Mutating a helical minibinder against a DUF374 domain protein

The starting design is a 63-residue minibinder that lays its first two helices against a DUF374 domain-containing protein from Armatimonadota. The target sequence may cover only one domain of that protein.

Starting design: MDIKREIFTLRKLFAALEKKESNPDSSDSKDKIDKIYELMDELMDAKNDEELDEILEELEKIL

Target: MKNWWRRVRPRVLGGLAAGFIRLLGATFRITTLGEVPVQEPGKGMILCVWHALTLPSAQKHKHKGIWALFSLSKDGELQSKVFQGLGYRVIRGSTGRGGARALVECIRVLKQGDVMAITPDGPRGPDRKVQPGVLVMAQKSGAMLVPLAAAARPCWFAPSWDRYVIPFPFARVVIAYGEQIEIAEDAGEEGISRAHEALQSALESVEEQAWSSLGVKPKRGRA

Backbone model:
């Protein structure tokens, strides 16, 4: 009797935590800056948002069948359950063991014309630095990169490597979208390097726009 | 470690993967494909240019 409850309790508490996060997100008062992206028929789309900003941004894009990528870790398992409850589809294995196979799967679904959400700074960081995987994913799939950021007021900045943003119940949430970026299939090293710089700059710009619109100075993680 | 080198290495690994997957019916191809995936995973953890060099050297052994 007690051993059964102790074995089941972590799943029950995990499920309740995921439910609470979904209810919290439902209270957000969401507005947008910039053009909400319109997908070209037959062309995949990669929604690019910093890791720290995923909680407020996920509420805007829920129940659209968007793919999300999560690690095989326990934190990744929890996030997978939360996002699946918000109507996302999940690919597992974003870093470390199985990351490369997950990247290939991302390319496959994007080639099919699906939409995917990716955190370009990844779980290894450094905070707010675009990593190579998303650029190769875009080039190999032909998908458009869509930079976006989310800001919230009031919110808590968790003591994490990226100062993960947790909006308070009923917080104002602003989603800012930037110009879409395309990487030609035949782009050389300089073309991909320019796309890297463009995505980095766009993500910084939309984040600044989002926070400024709320009059909030965000906290940043360590480099 | 230079991001340009990371991008170059990843693209080279992808090119090798695509080439091996387009050449079916070789029993050696599956083992080499698995090794390429392993090298790509190692790239995701690489901290310096020496680790990138090792990845590229291992790739040359299986091309």
């Amino acid at each position: 009797m007690k051993n059964w409850w102790r074995r089941v309790r972590p799943r029950v508490l995990g499920g309740l935590a995921a439910g609470f996060i979904r209810l919290l997100g439902a209270t957000f008062r969401i507005t947008t800056l910039g053009e909400v992206p319109v997908q070209e028929p037959g062309k995949g789309m990669i929604l690019c948002v910093w890791h720290a900003l995923t909680l407020p941004s996920a509420q805007k894009h829920k129940h659209k069948g968007i793919w999300a990528l999560f690690s095989l870790s326990k934190d990744g398992e929890l996030q997978s359950k939360v996002f699946q409850g918000l109507g996302y589809r999940v690919i597992r294995g974003s870093t470390g063991r199985g990351g490369a196979r997950a990247l290939v799967e991302c390319i496959r679904v994007l080639k099919q014309g699906d939409v995917m959400a990716i955190t370009p700074d990844g779980p290894r960081g450094p905070d707010r630095k675009v990593q190579p995987g998303v650029l190769v994913m875009a080039q190999k799939s032909g998908a458009m990169l869509v930079p976006l950021a989310a800001a919230a007021r009031p919110c808590w900045f968790a003591p994490s490597w990226d100062r993960y943003v947790i909006p308070f119940p009923f917080a104002r949430v602003v989603i800012a979208y930037g110009e879409q970026i395309e990487i030609a299939e035949d782009a050389g090293e300089e073309g991909i390097s320019r796309a890297h710089e463009a995505l980095q700059s766009a993500l910084e710009s939309v984040e600044e726009q989002a926070w400024s619109s709320l009059g909030v100075k965000p906290k940043r993680g360590r480099a | 470690m230079d991001i340009k080198r990371e991008i170059f290495t990843l693209r080279k690994l992808f090119a090798a993967l695509e080439k091996k997957e387009s050449n079916p019916d070789s029993s050696d191809s599956k083992d080499k494909i698995d090794k390429i995936y392993e090298l790509m995973d190692e790239l995701m953890d690489a901290k310096n240019d020496e680790e990138l060099d090792e990845i590229l050297e291992e790739l040359e052994k299986i091309l």

On binder helix 1, Ile3, Glu6, Ile7 and Leu10 gather around target Pro132, Arg11 hydrogen-bonds to the backbone of target Ala187, Phe14 covers a largely hydrophobic patch, and Glu18 pairs with target Lys140. Binder helix 2 lies along a glycine-rich target loop and the helix that follows it, from Gly96 to Val104. Every structure and effect on binding here is a computational prediction, not a measurement.

The first design carries E6I+L10F+Y37R+D41M, and the predicted effect is strongly negative. The binder can no longer be placed reliably. In the starting design, its Tyr37 rests on target Ala100, Arg101 and Val104, and its Asp41 hydrogen-bonds to the backbone of target Gly98, Gly99 and Ala100. Methionine is a poor substitute in those bonds, and arginine brings positive charge next to Arg101, though the helix 1 mutations near target Pro132 may also contribute.

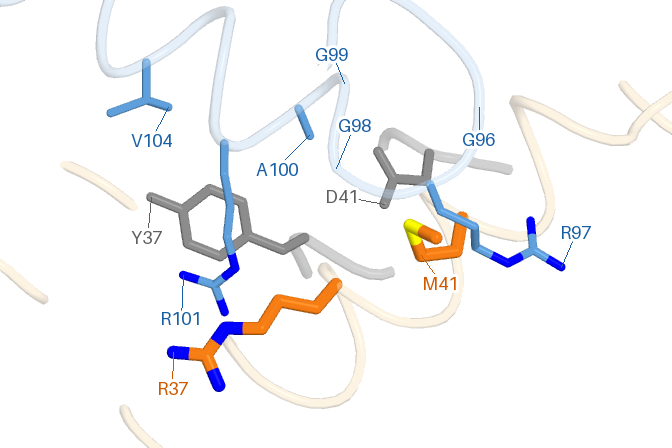
D41M and Y37R laid onto the starting pose beside target Gly96 to Arg101 and Val104, with old side chains gray, new ones orange and target residues blue. These views use one predicted model apiece and draw its polar contacts as dashes; some don't hold up in repeat predictions, and the text doesn't count them.

Y37E+M40L, again made from the starting design, has a large negative predicted effect. Binder Tyr37 and Met40 both touch target Ala100 beforehand, and no dependable complex emerges afterward. Glutamate could in principle pair with target Arg101, but it lacks the ring's broad nonpolar face. Its effect cannot be separated from that of the shorter, branched leucine.

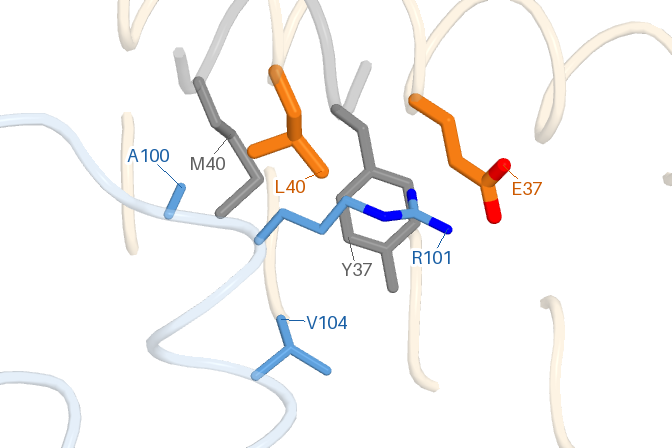
Y37E and M40L beside target Ala100, Arg101 and Val104.

With F8Y+K47R, the predicted effect is neutral. Binder residue 8 only grazes target Glu189 with or without the hydroxyl, and loop residue 47 makes no lasting contact in either form. These conservative mutations lie at or beyond the interface edge, and neither is kept.

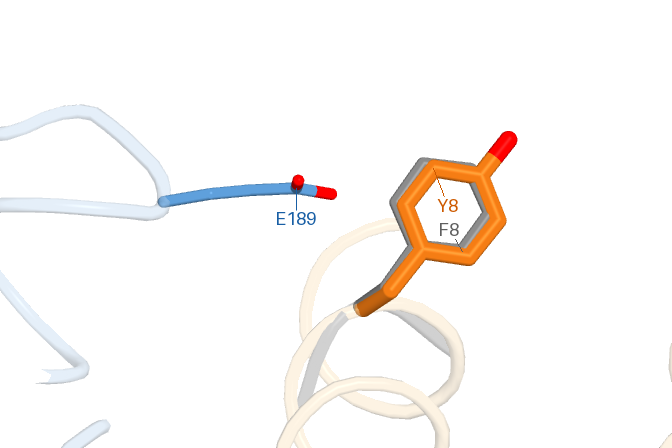
F8Y beside target Glu189.

The predicted effect of Y37H+M44R is strongly negative. The binder's position becomes uncertain, so only the old contacts offer clues. Histidine is smaller and more polar than the tyrosine that lies across the target helix, and arginine puts a charge where binder Met44 meets target Gly99 and Ala100. The beginning of a helix generally disfavors positive charge, so either mutation could be responsible.

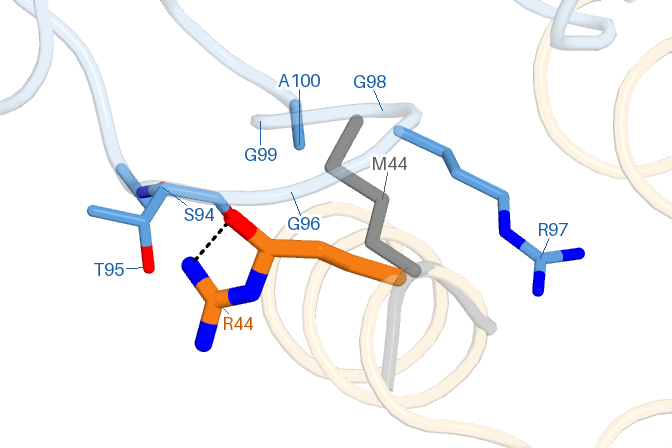
M44R beside the target stretch from Ser94 to Ala100.

For E18D+M44F, the predicted effect is positive, and this design becomes the running best. Binder Asp18 keeps the salt bridge to target Lys140 despite its shorter reach. Binder Phe44 holds methionine's contacts with target Gly99 and Ala100 and also reaches Leu103. That added hydrophobic contact is a plausible source of the gain, although the mutations are not tested apart.

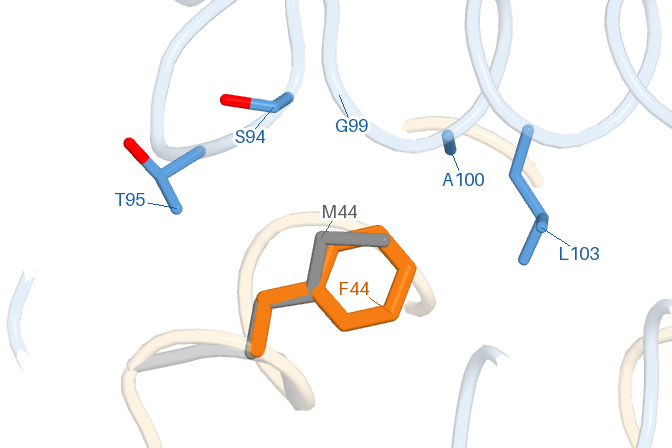
M44F with target Ser94, Thr95, Gly99, Ala100 and Leu103.

Adding I3N+L10F to this running best has a strongly negative predicted effect. Binder Ile3 sits against target Gln131, Pro132 and His196, whereas the polar asparagine only skims that area. Binder Phe10 keeps target Val136 but trades Pro132 for Leu103. Elsewhere, binder Arg11 loses target Ile192 while binder Asp41 gains target Arg97. Less nonpolar surface at position 3, more bulk at position 10, or both may unsettle helix 1.

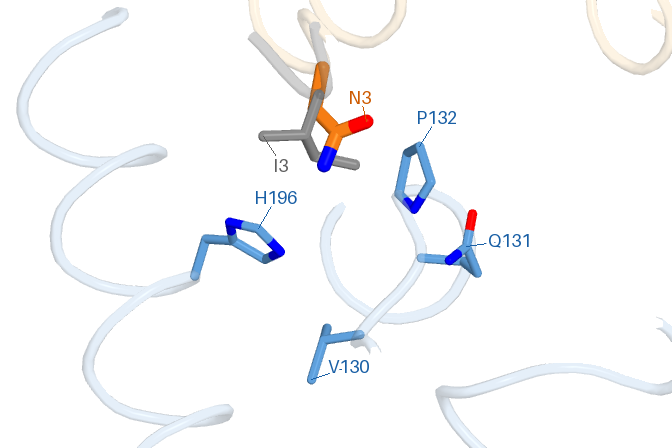
I3N with target Val130, Gln131, Pro132 and His196.

D41E+L43W comes out neutral in its predicted effect, leaving the running best unchanged. Binder Trp43 reaches target Pro132 from a position that has no steady contact as leucine. Binder Glu41 leans on target Ala100 and keeps the bond to its backbone, but loses the bond to Gly99, and binder Leu10 shifts from target Pro132 to Leu103. The gains and losses may cancel.

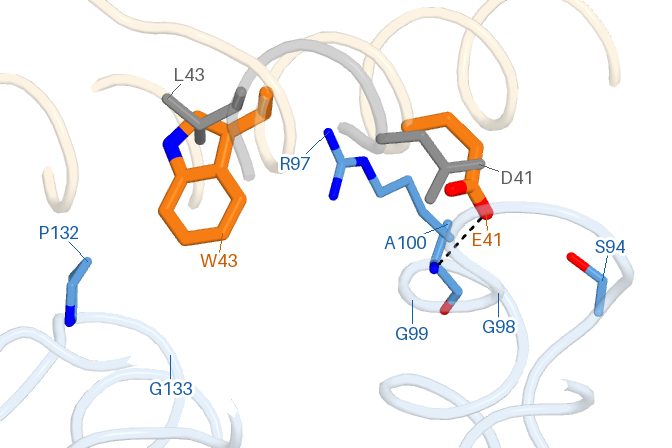
D41E and L43W with target Ser94, Arg97 to Ala100, Pro132 and Gly133.

The design with I3Y+L10F+R11Y+Y37F shows a large negative predicted effect. In the running best, binder Arg11 hydrogen-bonds to target Gln139 and the Ala187 backbone and rests against Ile192. Tyrosine makes neither bond and has only glancing contact. Binder Tyr3 retains just target His196, while Phe10 and Phe37 keep the partners of the residues they replace. The contacts thus point toward positions 3 and 11 without clearing the other two.

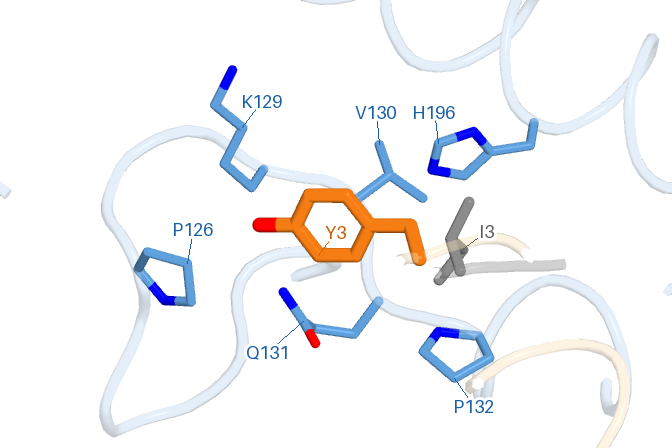
I3Y with target Pro126, Lys129 to Pro132 and His196.

E6K+I7M has essentially no predicted effect and is not carried forward. Binder residue 6 touches target Pro132 with either charge, which suggests that the carbon part of the side chain makes the contact. Binder Met7 keeps target Pro132 and Ile192 and adds Leu135 and His196, yet the wider reach brings the pair no net benefit.

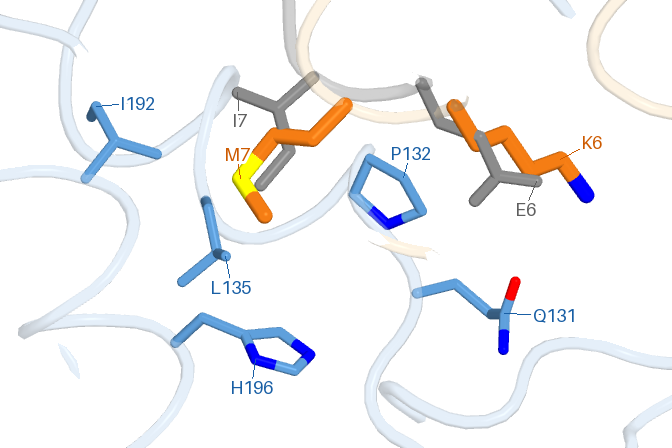
I7M and E6K with target Gln131, Pro132, Leu135, Ile192 and His196.

For F14E+D41I, the predicted effect is heavily negative, and no trustworthy binding arrangement is found. Glutamate puts a charge where binder Phe14 covers target Leu103, Val104, Ile107 and Val136, next to Lys140. Isoleucine's side chain cannot accept the hydrogen bonds that binder Asp41 takes from the target backbone. Each mutation appears to mismatch its site, one too polar and the other too oily.

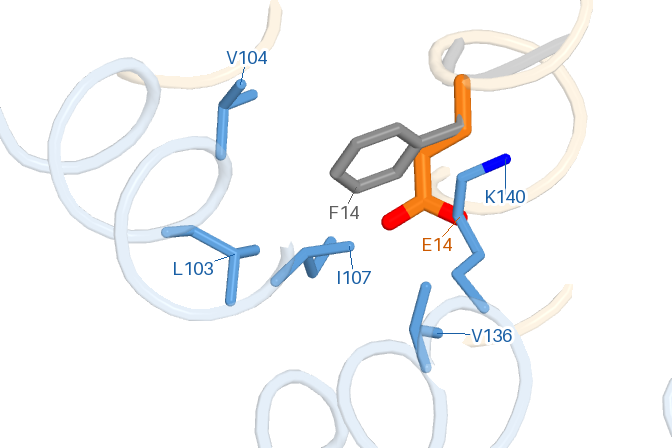
F14E laid onto the running best's pose, with target Leu103, Val104, Ile107, Val136 and Lys140.

I3L+D34A gives a negative predicted effect. Binder Leu3 stays on target Pro132 and His196 but loses Gln131, and alanine removes the salt bridge from binder Asp34 to target Arg101. The missing charge pair is a reasonable suspect, though this design does not isolate it.

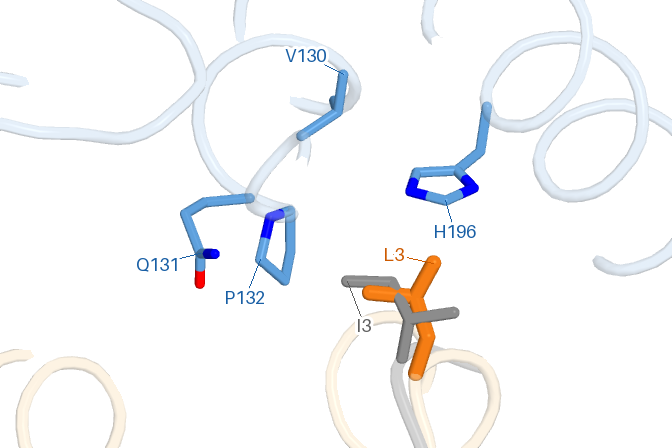
I3L with target Val130, Gln131, Pro132 and His196.

The predicted effect of F14L+D45N is neutral, so the running best stands. Of the target residues under the phenyl ring, binder Leu14 retains only Ile107 and Lys140. Its neighbors seem to compensate: binder Leu10 moves from target Pro132 to Leu103, binder Arg11 gains target Val136, and binder Lys4 gains target Glu189. Binder residue 45 only brushes the glycine-rich loop in either form.

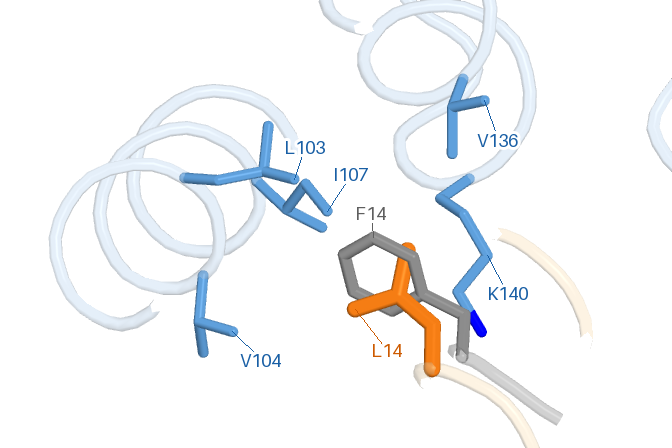
F14L with target Leu103, Val104, Ile107, Val136 and Lys140.

Combining I3L+F14L+D34A+D49N also has a neutral predicted effect, and nothing is kept. The salt bridge to target Arg101 disappears again, helix 1 redistributes its contacts as in the previous design, and binder residue 49 on helix 3 has no steady target partner. Since I3L+D34A alone is negative, the rearrangement accompanying Leu14 may offset that cost, although a role for D49N is not excluded.

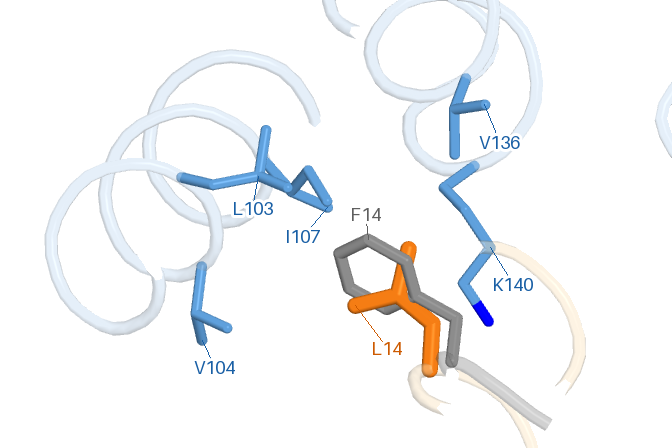
F14L in this combination, beside target Leu103, Val104, Ile107, Val136 and Lys140.

I3L+F14L+D41E+L43W has a positive predicted effect, and all four mutations enter the running best. Binder Glu41 now bonds to the backbone of both target Gly99 and Ala100 while lying against Gly98 and Ala100. Binder Trp43 meets target Pro132 as binder Leu10 leaves it for Leu103. Binder Leu3 holds target Pro132 and His196, and Leu14 touches only target Ile107, but binder Ile7 and Arg11 pick up target Val136. Each mutation has already appeared in a design that brings no gain, so the benefit seems to depend on how they share the surface together.

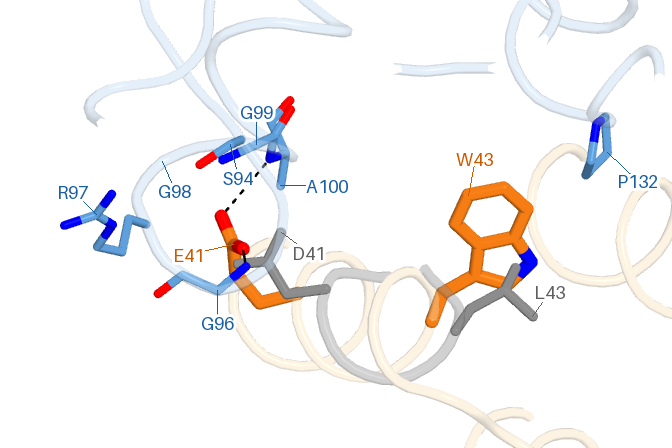
D41E and L43W with target Ser94, Gly96 to Ala100 and Pro132.

With I7F+D34Y+F44Q+D45Y, the predicted effect is negative. Binder Tyr34 cannot form the salt bridge to target Arg101, and the polar Gln44 gives up target Ala100 and Leu103. Binder Phe7 exchanges target Pro132 for Leu135 and Gln139. Binder Tyr45 gains target Thr95 and Gly96, including a backbone hydrogen bond, while binder Glu41 loses target Gly98. The new aromatic contacts apparently do not repay the losses.

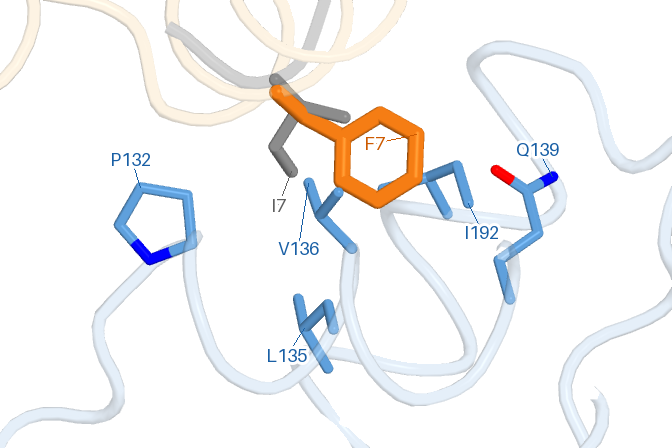
I7F with target Pro132, Leu135, Val136, Gln139 and Ile192.

K4I+I7V yields a positive predicted effect and becomes the running best. Where binder Lys4 touches only target Glu189, isoleucine also meets Ile192 and Ser193. The smaller binder Val7 keeps target Pro132, Val136 and Ile192. Nearby, binder Phe8 gains target Gly188 and Ile192, and binder Arg11 settles against target Gln139. Together, the mutations may let helix 1 fit more closely against the target helix that carries Ile192.

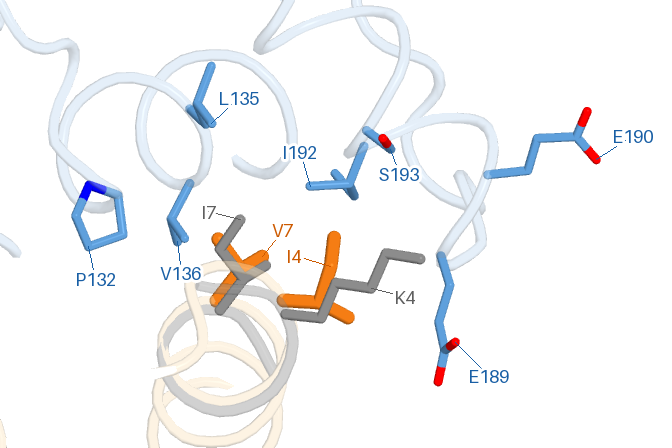
I7V and K4I with target Pro132, Leu135, Val136, Glu189, Glu190, Ile192 and Ser193.

The predicted effect of V7M+Y37Q is strongly negative, and the binder has no reliable placement. Glutamine removes the ring that covers target Ala100, Arg101 and Val104. Methionine at binder position 7 is tolerated in an earlier design, which casts suspicion on Y37Q, but it may also fit less well now that the surrounding contacts have changed.

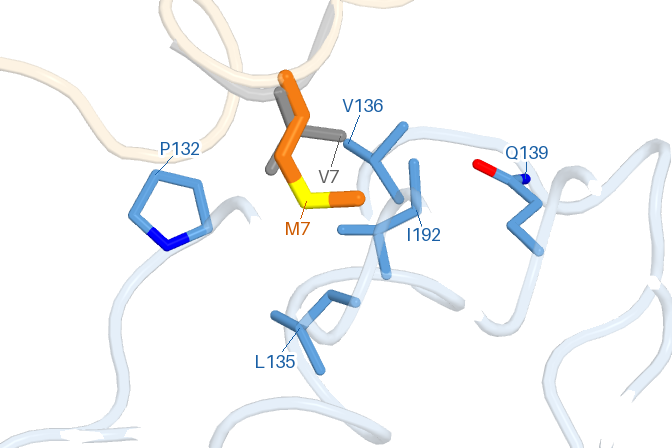
V7M with target Pro132, Leu135, Val136, Gln139 and Ile192.

The best design overall carries I3L+K4I+I7V+F14L+E18D+D41E+L43W+M44F. Relative to the start, the predicted effect is strongly positive, and the interface is modelled with confidence.

Final design: MDLIREVFTLRKLLAALDKKESNPDSSDSKDKIDKIYELMEEWFDAKNDEELDEILEELEKIL

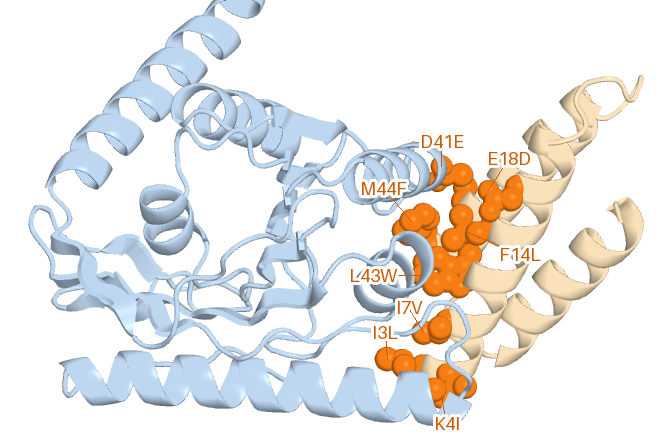
The whole final complex, with the target pale blue, the binder pale orange and the side chains that differ from the start as orange spheres.

On binder helix 1, the predictions favor modest aliphatic side chains at positions 3, 4, 7, 10 and 14, which together cover target Leu103, Ile107, Pro132, Leu135, Val136, Ile192 and His196, with binder Phe8 alongside. The favored design also keeps Arg11 for hydrogen bonds to target Gln139 and the backbone of Glu185 and Ala187, and an acid at position 18 for target Lys140.

On binder helix 2, they favor an acid at 34 facing target Arg101, tyrosine at 37, and a carboxylate at 41 to accept backbone hydrogen bonds where the glycine-rich loop turns into helix. Binder Met40 and Phe44 supply nonpolar cover around target Ala100, and binder Trp43 reaches target Pro132.

The predictions disfavor designs that replace binder Tyr37 or Arg11, put phenylalanine at 10, make 41 hydrophobic, or place polar or charged side chains at 3, 14 or 44. All of these preferences come from mutations made in groups, so they are best supported in the combinations described here.